The target is an AraC family ligand binding domain-containing protein from Pseudomonas aeruginosa.

Target sequence: MGSRDWIDLARDAETGIETLRAHFEGHAYDPHWHDSYLIGYTEIGVQQFNCRRRRHDSTAGQVFLVEPGEIHDGRAPIAGGFTYSMLYLQPDWLRRELRATFDDAPSDRDPGFHANLTEDPRLTLAIAQAFRVLHGRELRLLRQTALELVLERLRVHLGWREAKPFDPRLPLVALKARASPRAHS

Starting minibinder: MIYDYFGFKFEVDWEDIEDEDGNKYIKAKIVVFDDDGRRILRPKTVIIPYSPDTTAEDIILAFLSP

All structures and binding outcomes here are computed predictions, and none comes from an assay.

The first mutant carries I17Y, E18V, D19W and T45Y. Binder I17 and E18 graze target A179 and R178 respectively, binder D19 has no lasting contact, and the binder's T45 backbone hydrogen-bonds to target D35. The mutant is predicted to perform on par with the parent sequence, which stays. It has no reliably modelled pose, so contacts can't explain the tie.

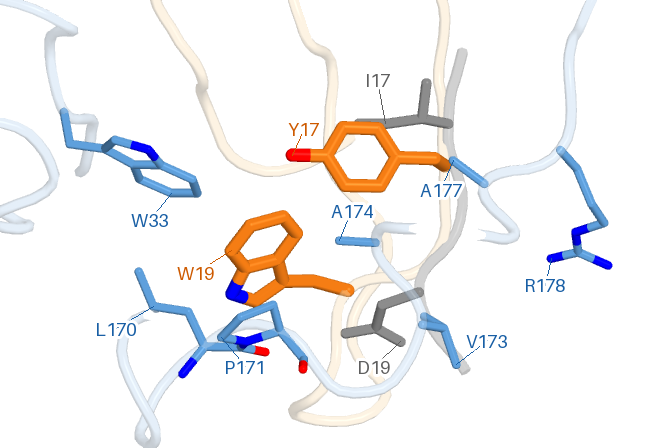
D19W and I17Y near target W33, P171 and R178, with old side chains gray, new ones orange and target residues blue. Only one of the repeated predictions is pictured each time, with dashes for its possible hydrogen bonds; some don't hold up in repeat predictions, and the text doesn't count them.

Next are F10M and S65I. Binder F10 brushes target I7, while binder S65 rests against target Y29 and hydrogen-bonds to H32 and, by its backbone, H34. This sequence is predicted to bind about as tightly and isn't kept. Methionine remains peripheral, and isoleucine meets target F24, with a backbone bond to H32. Nonpolar contact may offset the lost polar bonding.

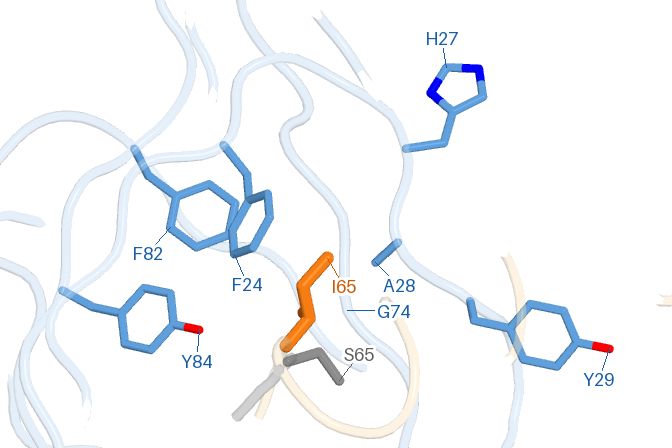
S65I among target F24, Y29 and Y84.

Now take E15I, D19P, R42L and A62V. Binder E15 skims target A179 and S180, and binder D19 has no steady partner. Binder R42 forms a salt bridge and backbone bond with target E18 and also bonds to Q90, while binder A62 touches and backbone-bonds to target H32. Predicted affinity is essentially unchanged, so the parent sequence stays. Both backbone bonds survive, leucine leans on target R11, and binder T45 engages target D35 more fully, perhaps compensating for the salt bridge.

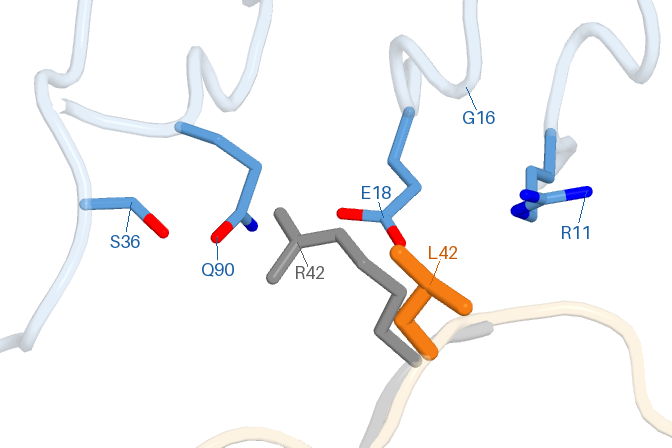
R42L beside target R11, E18 and Q90.

I40V and L61A shorten two binder side chains: I40 lightly touches target L9 and R11, and L61 lies against target M1, H27 and Y29. The mutant's computed performance is level with the parent sequence, and neither mutation is kept. Alanine retains only target Y29, while valine settles against target L9 and A10, so loss and gain may cancel.

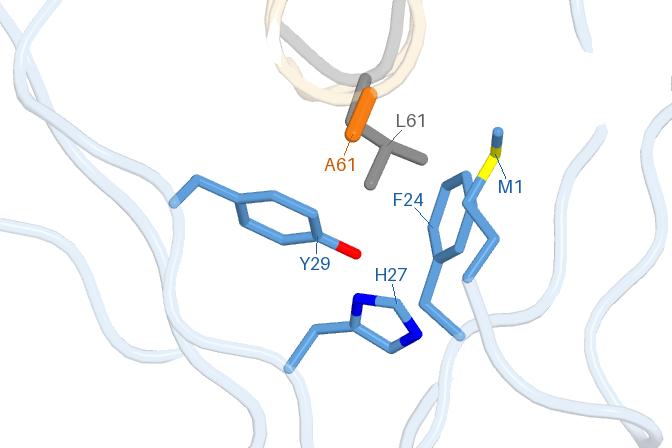
L61A with target M1, H27 and Y29.

A62Y and F63V alter the binder helix, where A62 contacts target H32 and F63 lies against and backbone-bonds to target Y88. Predicted binding is about as tight as before, and the parent sequence stands. Tyrosine spreads across target Y29, D30 and H32, and valine keeps only the backbone bond. Binder L41 now reaches target Y88, which may help cover for the missing ring.

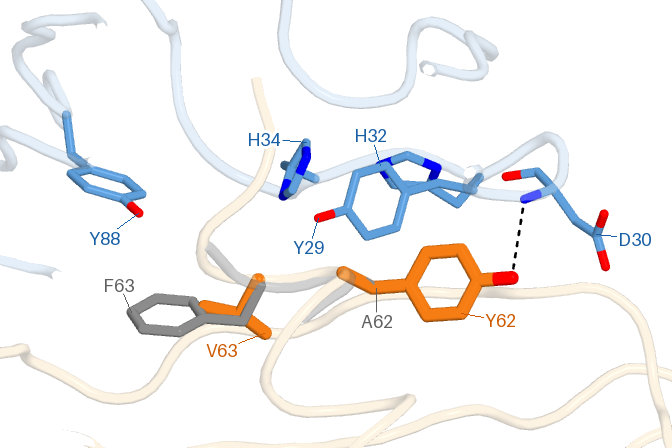
A62Y and F63V near target Y29, D30, H32 and Y88.

The next mutant combines Y5L, I17V, I40V and K44N. Binder Y5 sits on target M1, binder I17 and I40 make glancing contacts, and binder K44 salt-bridges target E18 and hydrogen-bonds to S36. Predicted affinity improves, making this the parent sequence. Leucine keeps target M1, binder V17 has no stable contact, and binder V40 meets target A10. Asparagine hydrogen-bonds to target E18, while binder R42 picks up target D35 and S36. The rearranged polar network may be responsible, though no mutation is isolated.

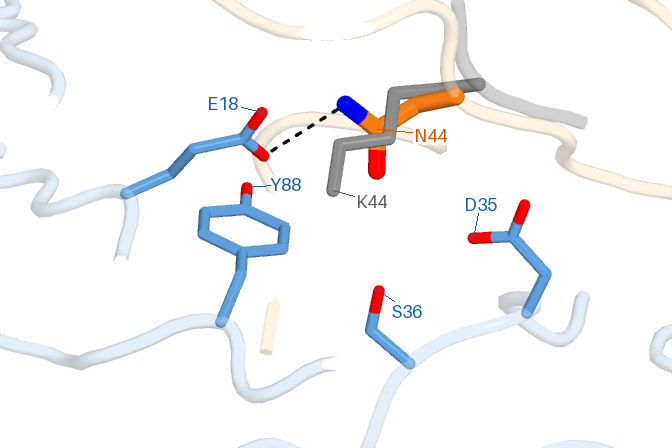
K44N beside target E18, D35 and S36.

Then come F63W and L64A. Binder F63 rests on target Y88, and binder L64 nestles among target I7, L20 and F24, with a backbone bond to Y84. The mutant is predicted to perform worse than the parent sequence and is dropped. No dependable pose emerges, but alanine plausibly underfills that hydrophobic patch, and tryptophan may crowd its surroundings.

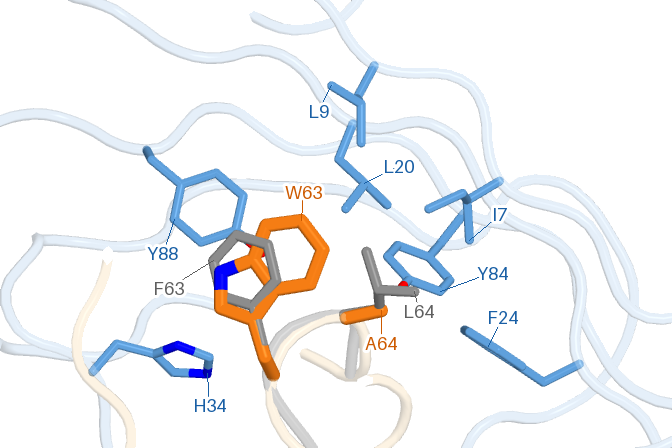
L64A and F63W among target I7, L20, F24 and Y88.

R42K and N44D change the polar network, where binder R42 engages target E18, D35, S36 and Q90, and binder N44 bonds to target E18. This sequence is expected to bind more loosely and isn't carried forward. Its pose is uncertain. Lysine may fail to reproduce arginine's spread of hydrogen bonds, and aspartate would put negative charge near two target carboxylates.

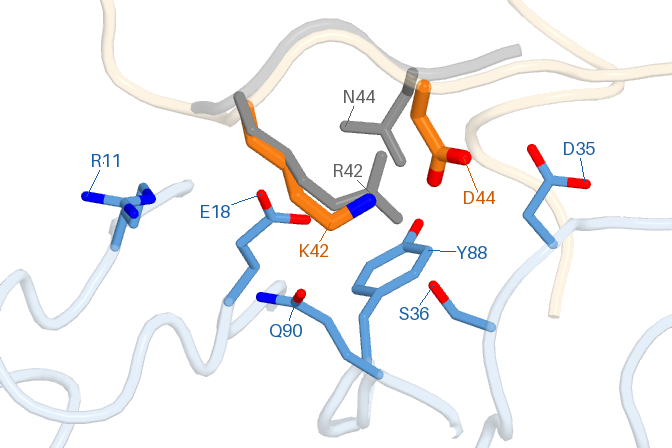
R42K and N44D near target E18, D35, S36 and Q90.

Consider L41M with I47V. Binder L41 contacts target L9 and E18, while binder I47 pairs backbones with target W33 and touches both W33 and P171. Computed affinity improves, and both mutations join the parent sequence. Methionine additionally reaches target Y88, and valine preserves the pairing and contact with target W33. The added reach might help, but nearby polar bonds also rearrange, so the cause is unresolved.

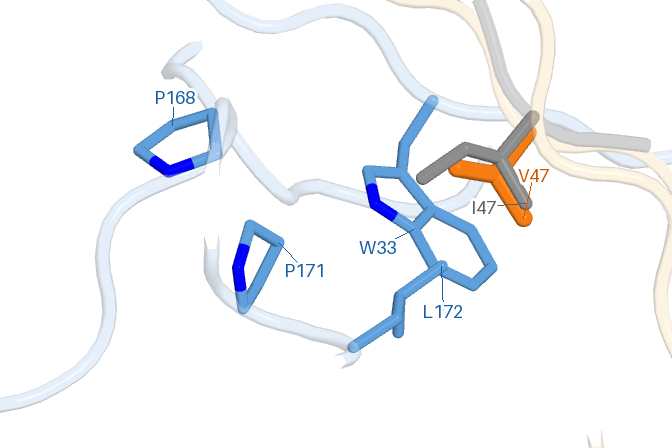
I47V beside target W33 and P171.

F10L and N23Y involve the fringe: binder F10 only grazes target I7, and binder N23 has no regular contact. The mutant is predicted to fare worse than the parent sequence and is set aside. Leucine loses touch, tyrosine brushes target P171, and the binder shifts, gaining contacts with target P168 and L170 while binder V17 leaves target L175. The shift may be the cost, though the contacts don't clearly explain it.

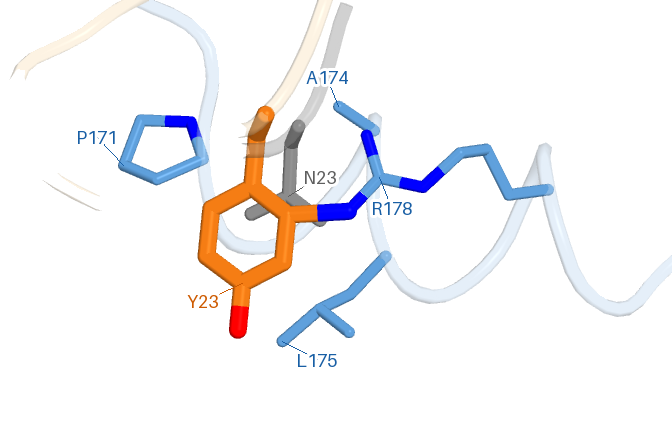
N23Y near target P171, A174 and L175, with the old binder overlaid on the new pose.

Another mutant carries E20Q, R42L, N44D and P66M. Binder E20 touches target A174, binder R42 bonds to target E18, S36 and Q90, and binder N44 bonds to target S36. The binder's C-terminal P66 tucks against target Q47, F64, Y84 and M86, with a backbone bond to H72. Modelled binding is looser, so the parent sequence stays. Glutamine loses contact, leucine gives up the salt bridge, and aspartate sits near the like-charged target D35. Methionine reaches target F49 but leaves Y84 and M86. Since R42L appeared earlier in a tie, charge repulsion or the lost proline may matter more.

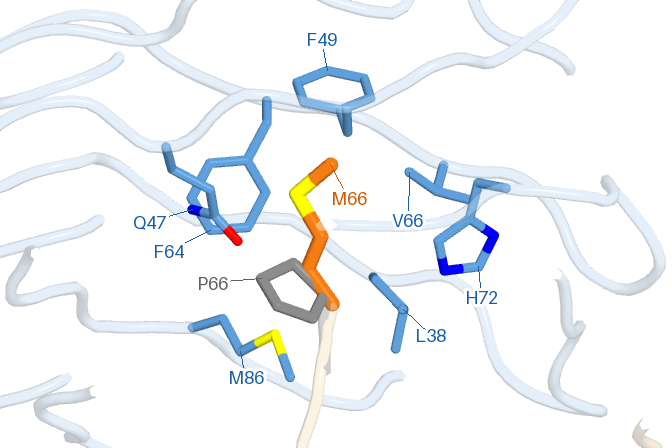
P66M among target Q47, F49, F64 and H72.

F6D and P66E introduce two acids. Binder F6 lies along target D5, W6 and I7, and binder P66 occupies the pocket around target F64 and Y84. Predicted affinity falls sharply, and both are discarded. There is no trustworthy pose, but stripping water from carboxylates at largely nonpolar sites is a likely penalty.

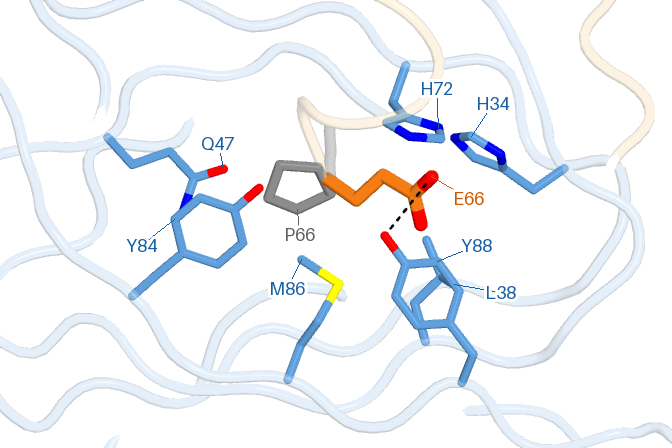
P66E near target Q47, H72, Y84 and M86.

Next is N44T with A62H. Binder N44 hydrogen-bonds to target S36, and binder A62 contacts target H32. The mutant is predicted to match the parent sequence, which is retained. Threonine only skims target D35 and S36, while histidine covers target Y29, D30 and H32 much as tyrosine did. Position 62 seems to have room for larger residues without an evident net benefit.

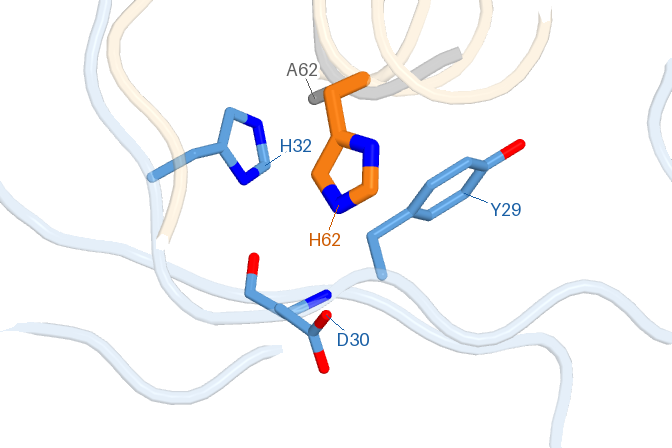
A62H beside target Y29, D30 and H32.

Y25F, M41A, L64I and P66E come together. Binder Y25 touches target W33, binder M41 spans target L9, E18 and Y88, and binder L64 and P66 fill the sites at target L20 and F64 respectively. This sequence is predicted to bind far more loosely and is rejected. No pose can be assigned with confidence. P66E recurs in a large loss, making it a suspect, although it is never tested alone.

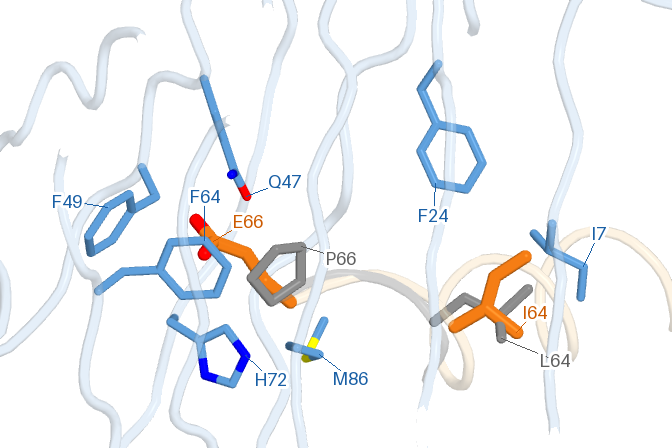
P66E and L64I among target I7, F24, F64 and H72.

Now take M1Y and M41S. Binder M1 touches target H184, and binder M41 again lies across target L9, E18 and Y88. Predicted affinity improves greatly, and this becomes the parent sequence. Tyrosine has no persistent contact and serine touches only target E18, but binder R42 now also presses against that glutamate and binder N44 switches its hydrogen bond to it. A small polar residue may let this loop settle, which suggests methionine's reach is dispensable. M1Y could also contribute in ways the contacts don't show.

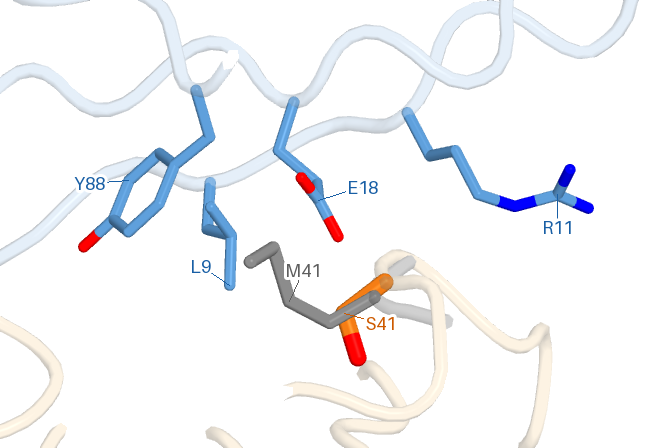
M41S near target L9, E18 and Y88.

F8Y and F63G replace two binder phenylalanines, F8 lying along target I7, D8 and L9, and F63 against target Y88. The mutant is predicted to perform far worse than the parent sequence and isn't kept. Tyrosine gains a bond to the target L9 backbone but leaves D8, and glycine retains only the backbone bond to target Y88. Valine at 63 also lost the ring contact, in a mutant that tied, so glycine may additionally loosen the helix, or F8Y may carry its own cost.

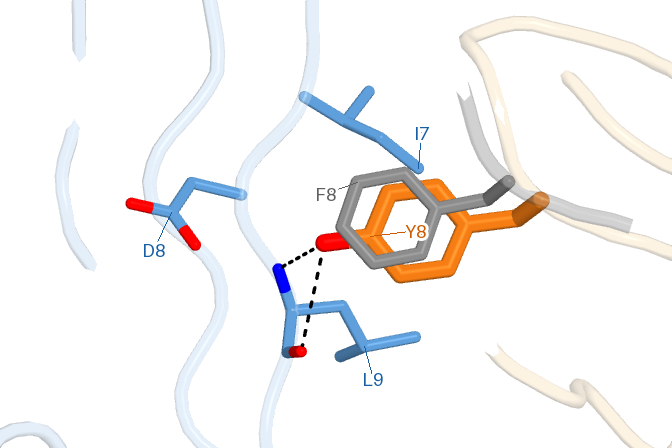
F8Y along target I7, D8 and L9.

The best design overall carries M1Y, Y5L, I17V, I40V, L41S (by way of methionine), K44N and I47V, and is predicted to bind far better than the start.

Final sequence: YIYDLFGFKFEVDWEDVEDEDGNKYIKAKIVVFDDDGRRVSRPNTVVIPYSPDTTAEDIILAFLSP

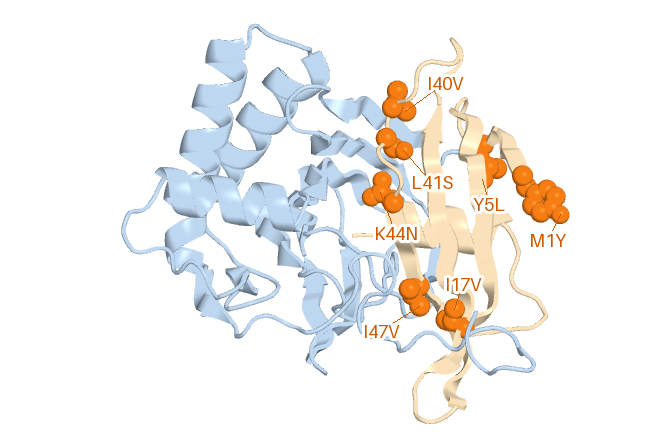
The final complex, with the target pale blue, the binder pale orange and side chains that differ from the start as orange spheres.

The predictions favor a binder with nonpolar anchors: F6 and F8 along the target strand around I7, F63 on target Y88, L64 among target I7, L20 and F24, and P66 against target F64, Y84 and M86. Binder T45 and V47 add backbone pairing with target D35 and W33. Around target E18, the favored arrangement is a small polar residue at binder position 41, arginine at 42 and a neutral polar residue at 44. Binder positions 61, 62 and 65 appear more forgiving.

Because the mutations come in groups, these individual preferences are inferences. On that basis, the predictions argue against acids at binder positions 6 and 66, aspartate at 44 beside the target's carboxylates, and cutting the helix anchors back to glycine at 63 or alanine at 64.